User: The target is a bacterial YgiT-type zinc finger domain-containing protein: MINGDPCEYCDGKLQYRRIRAQFHFKGGTIYIDHVPAWVCAKCGERYFDAPVYKKLEDIAQHSDRIKKTITFPLADYERAAL
The starting nanobody is: QVKLEESGGGSVQAGGSLRLSCAASGHIGSIVGMGWFRQVPGKEREGVARIRTGDSRTWYADSVRDRFTISQDNAKNTVYLQMNSLKLEDTAIYYCTLREAAGGVDGSIVQVWGQGTQVTVSS

Structure prediction before any mutation:
């Protein structure tokens, strides 16, 4: 892909960016940072070349080797204040 | 894995025509579009033409507009590039590409590349 490629979903154009991807797989969810991607400037759709996406899958298959974590607050709907 | 197989490349004199074909096979997800890129050795790849699978909307690079026509046969997961009025500057390796919806990253598309087919235009 190159800058200026057409989006498949809108009339926007793709721009190269390094992004943080949230990758969902059978074993859970991980975040992968600095992923080379093309992102539609109008709708935000994300595009990966197949070798890049294959690397995301390989990282996910070995997710037990990932030591760095990020944390998120967890709320309980039933216990939320007024 | 999706596999793309290009055919129809070869040598032709300037002003001539060629028709490229690209068939997709293997574990194909939801195809959203197919198209063609080309590369002259030592230069960056450039987009040539694309077709959106759902409605056949097309896009062409300005350098090929009105000379090249992209079409599809969705029943065969195949795209065609009719190249007319060929010029010396059209000499390149032509790569078929396929875009499909990716399941691992929400709201994302994967582009798969073929191995390429040589087109050579001579005077």
């Amino acid at each position: 892909m190159i800058n200026g490629d057409p989006c498949e979903y809108c009339d926007g154009k793709l721009q190269y960016r390094r992004i943080r991807a949230q990758f969902h797989f059978k074993g859970g969810t991980i975040y992968i940072d600095h992923v080379p991607a093309w992102v539609c400037a109008k709708c935000g759709e994300r595009y990966f070349d197949a070798p890049v996406y294959k690397k995301l899958e390989d990282i996910a298959q070995h997710s037990d080797r990932i030591k760095k974590t990020i944390t998120f607050p967890l709320a309980d709907y039933e216990r939320a204040a007024l | 894995q999706v596999k793309l197989e290009e055919s129809g490349g070869g040598s032709v004199q300037a002003g001539g025509s060629l028709r490229l074909s690209c068939a997709a096979s293997g574990h194909i997800g939801s195809i959203v579009g197919m198209g063609w890129f080309r590369q002259v050795p030592g230069k960056e790849r450039e987009g040539v033409a694309r077709i959106r699978t759902g409605d056949s909307r097309t896009w062409y690079a300005d350098s090929v507009r009105d000379r090249f026509t992209i079409s599809q046969d969705n029943a065969k997961n195949t795209v065609y590039l009719q190249m007319n009025s060929l010029k010396l500057e059209d000499t390149a390796i032509y790569y078929c590409t396929l875009r499909e919806a990716a399941g691992g990253v929400d709201g994302s598309i994967v582009q798969v590349w073929g191995q390429g087919t040589q087109v050579t235009v001579s005077s």
Where do they meet?

Advisor: The nanobody's CDR3 pairs backbone to backbone with the target strand at R46 and F48, and lies against target F23, H24 and helix residue Y53. CDR1 and CDR2 meet the target loop around E8. Numbering is sequential along each chain. All structures and binding effects here are computed, not measured.

User: The first trial is G104Y+S108A+Q111A. In CDR3, G104 hydrogen-bonds to target H24 and Y53, S108 touches target E45, R46 and F48, and Q111 touches target M1, F48 and A50. Good idea or bad idea?

Advisor: Bad idea; predicted binding drops. No reliable pose emerges, so the cause is unclear.

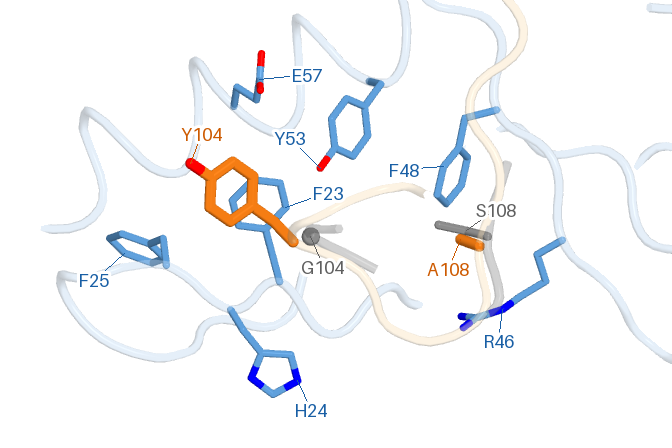
G104Y and S108A near target F23, H24, F48 and Y53, with old side chains gray, new ones orange and target residues blue. Only one of the repeated predictions is pictured each time, with dashes for its possible hydrogen bonds; the discussion ignores those that don't recur across predictions.

User: V32 in CDR1 rests on target E8, and I109 on target Y9, E45 and Y47. Does V32Q+G104T+I109Y reduce binding?

Advisor: Yes, sharply, in the prediction, and the pose is uncertain. Tyrosine may be too bulky at 109, though any of the edits could be responsible.

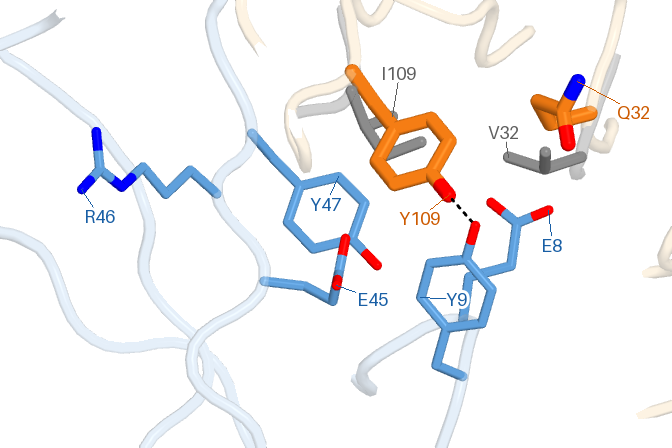
I109Y and V32Q near target E8, Y9 and Y47.

User: G33 grazes target E8, D106 hydrogen-bonds to target H24 and R46, and G107 pairs with that R46's backbone. What happens with G33V+D106L+G107S?

Advisor: Predicted binding gets much weaker, with no dependable pose. Replacing glycines may restrict backbone shapes the loops need.

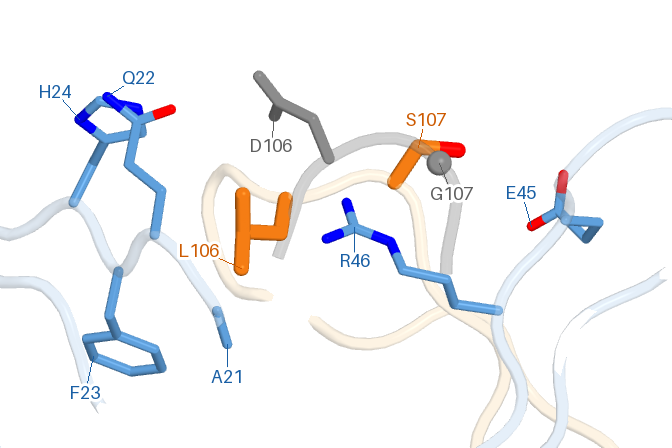
D106L and G107S near target H24, E45 and R46.

User: R50 in CDR2 touches target P6 and forms a salt bridge with target E8. Which way does R50Y+D106E+G107S move binding?

Advisor: Steeply downward, as modelled, without a settled pose. Tyrosine cannot supply the positive charge, and G107 is again replaced; either could matter.

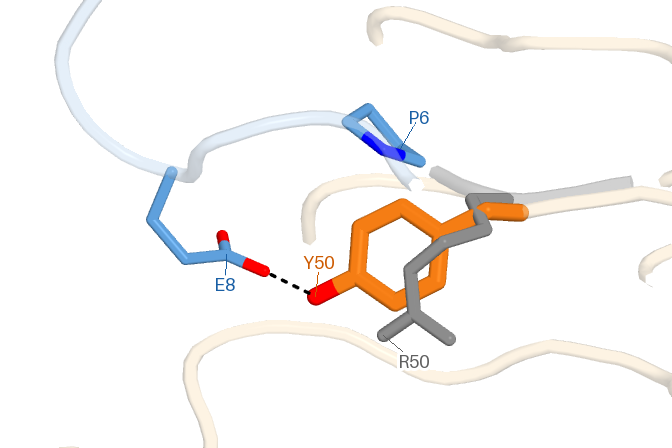
R50Y near target P6 and E8.

User: R52 in CDR2 hydrogen-bonds to the backbone of target E8. G33N+R52E+G107E: good idea or bad?

Advisor: Bad; predicted affinity falls a long way. The pose is unresolved, but the new glutamates could be repelled by target E8 and E45.

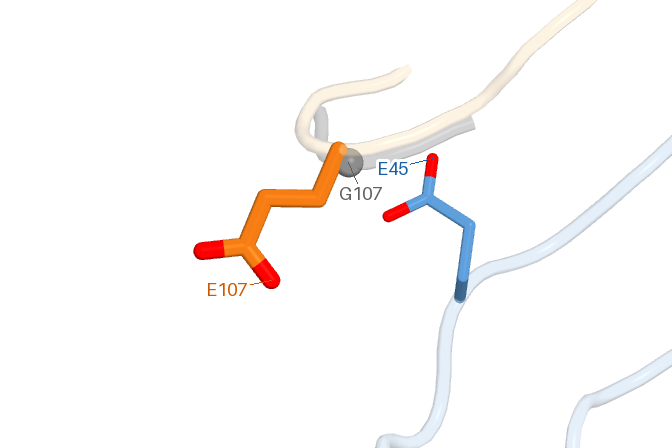
G107E beside target E45.

User: A102 leans on target Y53, and V105 on target F23 and F48. Does V32G+A102M+V105Y reduce binding?

Advisor: Yes, a large loss is predicted, with no trustworthy placement. Tyrosine might overfill the space between those phenylalanines.

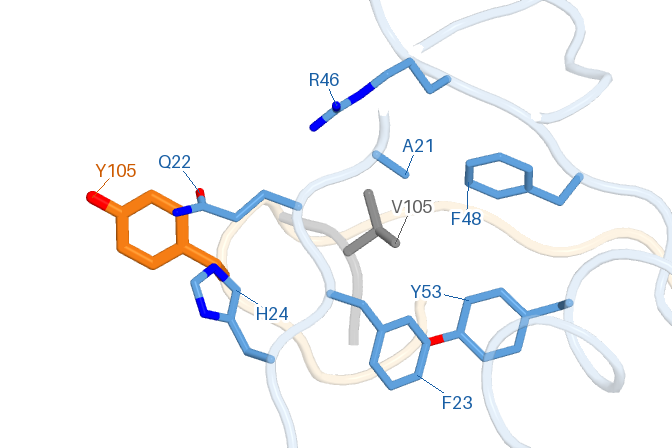
V105Y, laid onto the earlier design's pose, near target F23, F48 and Y53.

User: G103 brushes target Y53, and V110 sits against target A50 and Y53. What if we go with R52E+G103Y+V110L?

Advisor: Predicted binding gets far weaker, and the pose is unreliable. R52E recurs, making a negative charge near target E8 a suspect.

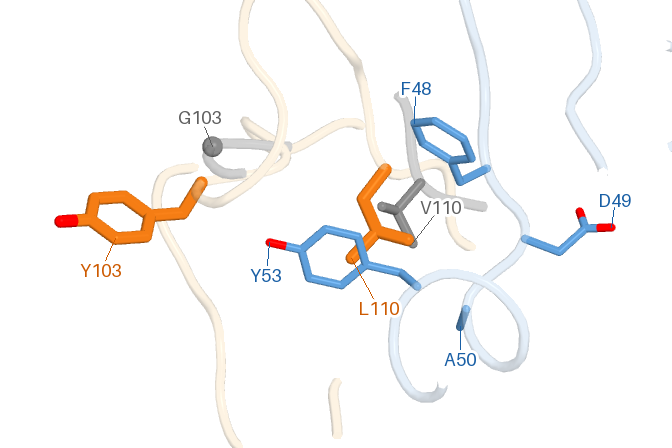
V110L and G103Y near target A50 and Y53.

User: G54 in CDR2 has no stable contact, while V105 and S108 both touch target F48. Which direction for G54D+V105I+S108A?

Advisor: Upward: predicted binding improves, and this becomes the working design. I105 keeps target F23 and F48 and also reaches Y53, while binder G103 gains a backbone hydrogen bond to that tyrosine. A108 keeps only target F48; the R99 salt bridge to target D5 and the G107 bond to target R46 disappear. Fuller hydrophobic packing by isoleucine plausibly outweighs these losses, though no edit is isolated.

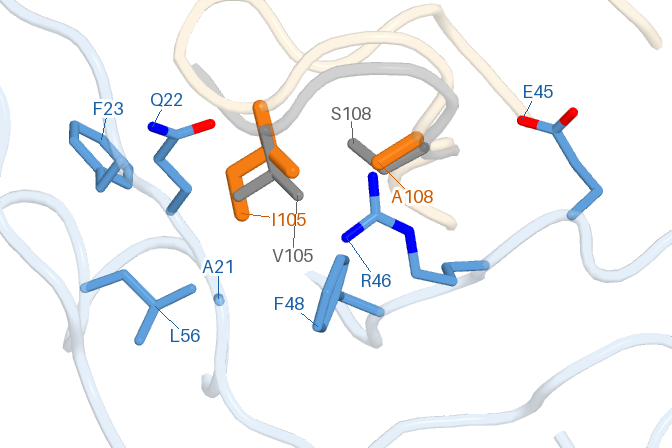
V105I and S108A near target F23, R46 and F48.

User: G103 and G104 now both bond to target Y53 through their backbones, and G104 to target H24 too. Is G103R+G104Y a good idea?

Advisor: Yes, predicted affinity rises, and both edits are kept. The backbone bonds survive, and Y104 lies against target F23, H24, F25, Y53 and E57. Its ring probably covers an aromatic patch that glycine leaves bare. The first trial also contains G104Y, so the accompanying residues seem to matter.

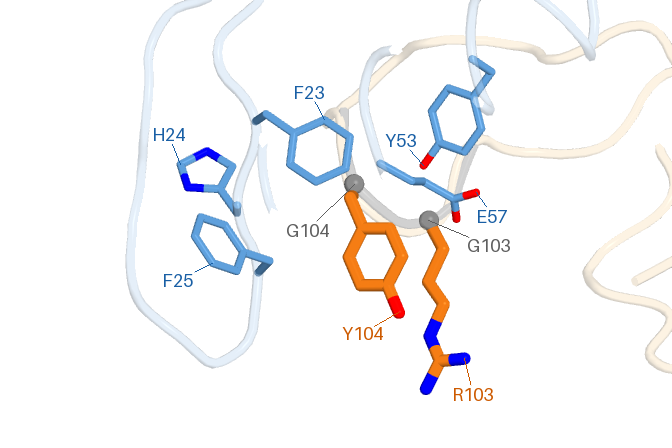
G104Y and G103R near target F23, H24, F25, Y53 and E57.

User: S30 in CDR1 and S56 in CDR2 make no lasting contact, and G33 skims target E8. Does S30R+G33S+S56A reduce binding?

Advisor: No, predicted binding holds, and the working design stays. S33 hydrogen-bonds to target E8, but binder R50 leaves target P6, perhaps offsetting that. R30 and A56 remain uninvolved.

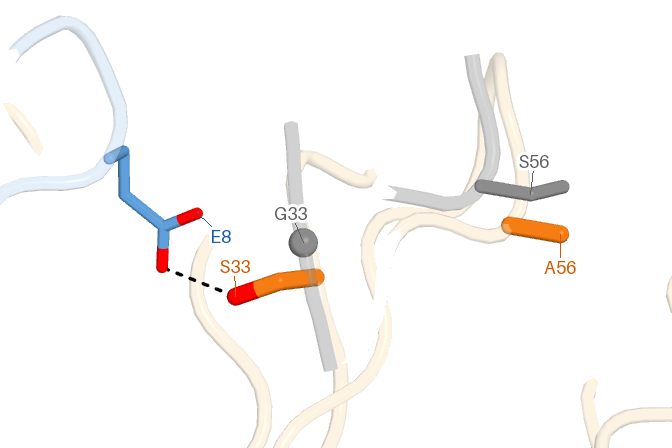
G33S and S56A with target E8.

User: Binder T53 in CDR2 has no steady contact, and D106 bonds to target R46 through its backbone. What happens with G33S+T53S+D106P?

Advisor: Predicted binding improves, and all three carry forward. P106 keeps that bond and rests on target H24, and A108 gains packing on target R46. S33 hydrogen-bonds to target E8, whose salt bridge passes from binder R50 to R52; R50 also leaves target P6. S53 stays out of contact. Since G33S brings no net gain in the previous trial, proline is the likelier contributor, perhaps by stiffening CDR3.

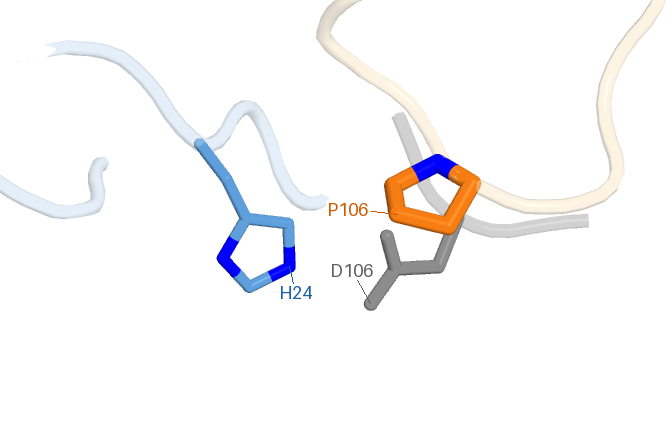
D106P beside target H24.

User: Q111 touches target M1 and pairs with the backbone of target F48 and A50. Which way does S30R+S56A+Q111G go?

Advisor: No real change is predicted, so the edits are not kept. G111 loses target M1 but preserves the pairing, suggesting that the backbone matters most here. Elsewhere, gains and losses may cancel: binder R45 reaches target I2, while W113 loses its bond to target D49.

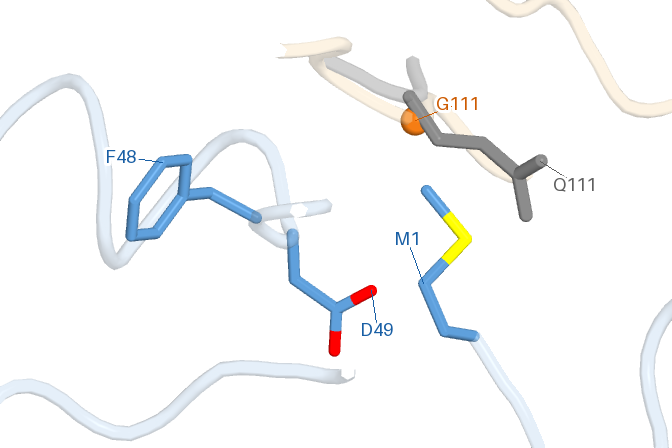
Q111G near target M1, F48 and D49.

User: S33 bonds to target E8, P106 contacts target H24 and R46, and G107 only grazes target E45 and R46. S33V+P106D+G107Q: good or bad?

Advisor: Bad; predicted binding drops heavily, with no convincing pose. Aspartate at 106 is compatible with earlier poses, so suspicion falls more on V33 and Q107. Every trial replacing G107 loses the pose, hinting that the loop needs glycine there.

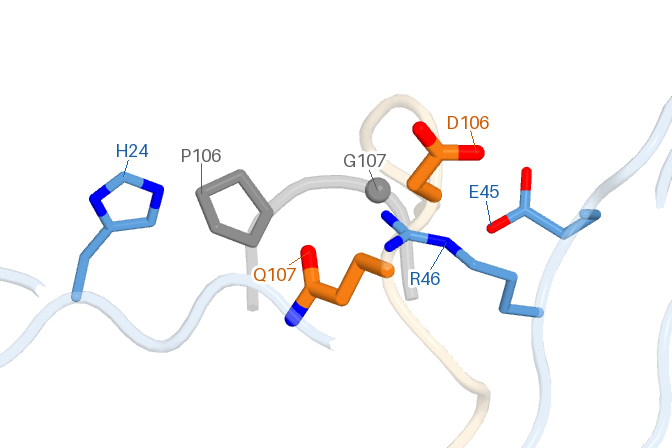
P106D and G107Q, laid onto the earlier design's pose, near target H24, E45 and R46.

User: Y104 covers target F23, H24, F25 and Y53, I109 covers target Y9 and Y47, and Q111 touches target M1. Does Y104F+I109L+Q111L reduce binding?

Advisor: Yes, greatly, in the prediction. F104 loses packing on target Y53, L109 adds target E8, and L111 keeps its contacts. Binder W113 loses its bond to target D49. Tyrosine's hydroxyl may help seat the ring, but these modest shifts don't fully explain so large a drop.

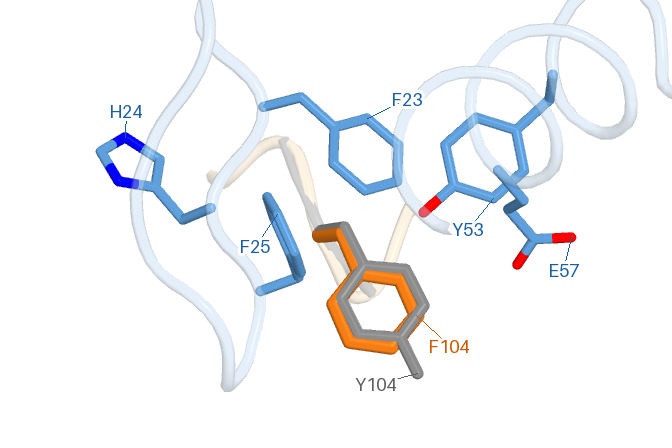
Y104F near target F23, H24, F25 and Y53.

User: R99 in CDR3 packs against target E8 and Y47, forming a salt bridge with E8, and Y104 covers the aromatic patch. What happens with R99K+Y104V?

Advisor: Predicted binding gets much weaker. K99 keeps those contacts and adds target M1. V104 loses target H24, backbone bond included, and F25, so the missing ring is the likelier cause.

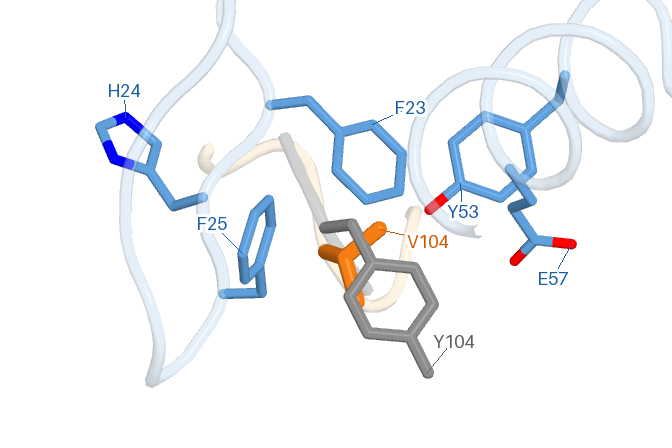
Y104V near target F23, H24, F25 and Y53.

User: R103 bonds to target Y53 through its backbone. Which direction for R103T+Y104I+Q111M?

Advisor: Far downward, as computed. T103 keeps the bond, and M111 trades target M1 for I2, W38, Y47 and D49. I104 loses target H24 and F25, and P106 also leaves H24. As with valine, branching near the backbone may disturb the pairing with H24.

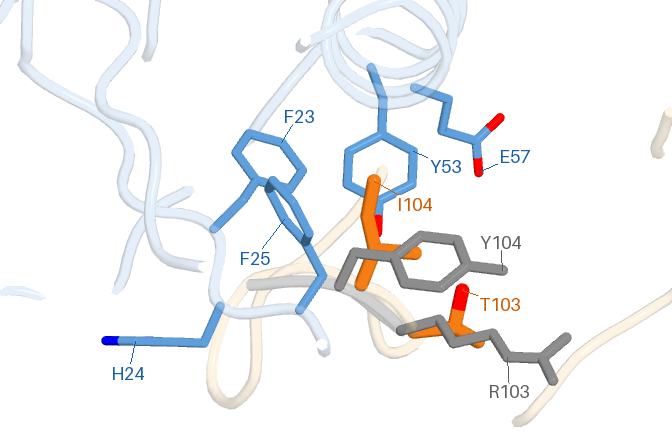
Y104I and R103T near target F23, H24, F25 and Y53.

User: With Y104 on the aromatic patch and I109 on target Y9 and Y47, is Y104A+I109L a good idea?

Advisor: No, predicted binding drops. A104 packs only against target F23 but retains both backbone bonds, which may be why it fares less badly than the valine and isoleucine variants. L109 again adds target E8, whose salt bridge with binder R52 is lost. The phenylalanine variant does worse, so size at 104 cannot explain everything.

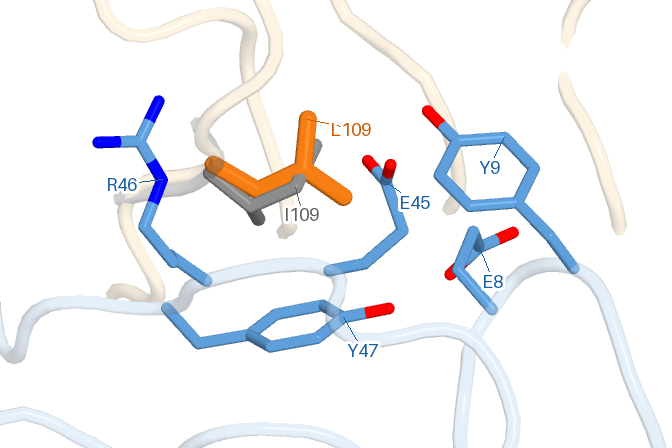
I109L near target E8, Y9 and Y47.

User: I105 nestles against target F23, F48 and Y53, and V110 against target A50 and Y53. Does I105L+V110M reduce binding?

Advisor: Yes, predicted binding weakens. L105 adds target A21 and Q22, and M110 keeps valine's partners, so the contacts don't explain the loss. The original shapes may simply fit better.

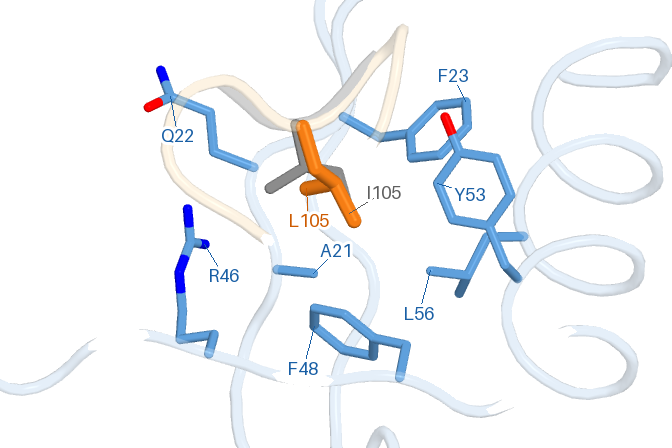
I105L near target A21, Q22, F23, F48 and Y53.

User: Binder R57 in CDR2 grazes target E8, while I109 and V110 pack along the strand and helix. What happens with R57Y+I109S+V110S?

Advisor: Predicted binding gets far weaker. Y57 makes no steady contact, S109 loses target Y9, and S110 loses target A50. The strand pairing persists, suggesting that it needs hydrophobic side chains alongside it.

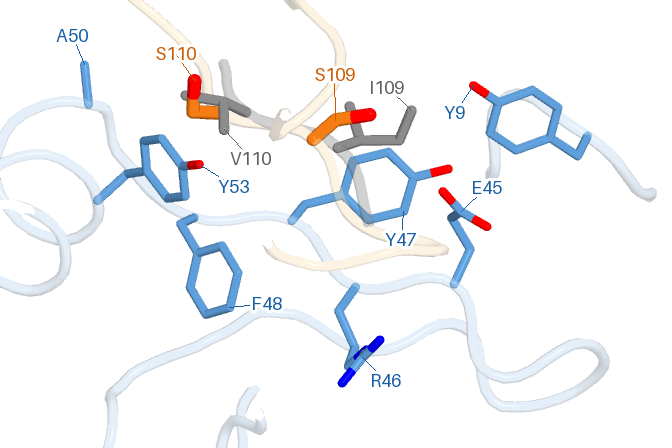
I109S and V110S near target Y9, Y47, A50 and Y53.

User: Which design is best overall, and what does this target want?

Advisor: The best carries G33S+T53S+G54D+G103R+G104Y+V105I+D106P+S108A. It has a confident pose and is predicted to bind far better than the start: QVKLEESGGGSVQAGGSLRLSCAASGHIGSIVSMGWFRQVPGKEREGVARIRSDDSRTWYADSVRDRFTISQDNAKNTVYLQMNSLKLEDTAIYYCTLREAARYIPGAIVQVWGQGTQVTVSS

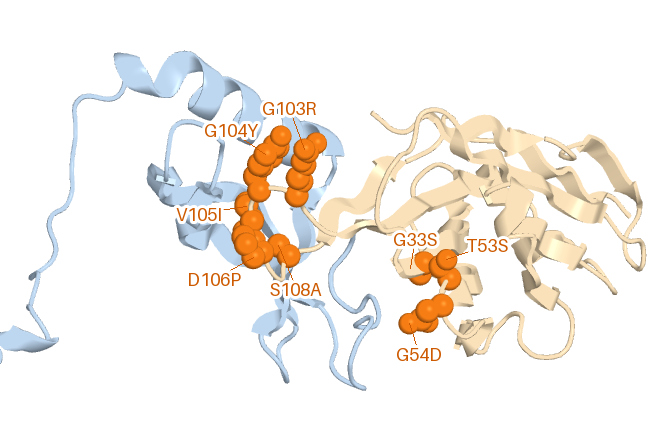
The final complex, with target pale blue, binder pale orange and changed side chains as orange spheres.

The predictions favor a CDR3 whose backbone pairs with target H24, R46, F48 and A50, with nonpolar side chains covering the nearby aromatics. That means tyrosine at binder 104, isoleucine at 105 and 109, proline at 106, glycine at 107, alanine at 108 and valine at 110. Position 111 tolerates glycine. Around target E8, they favor serine at 33 and positive charge from R52 and R99.

They disfavor glutamate at 52, replacing G107 or Y104, valine at 33, and serines in place of I109 and V110. Because edits come in groups, each single-position preference remains an inference.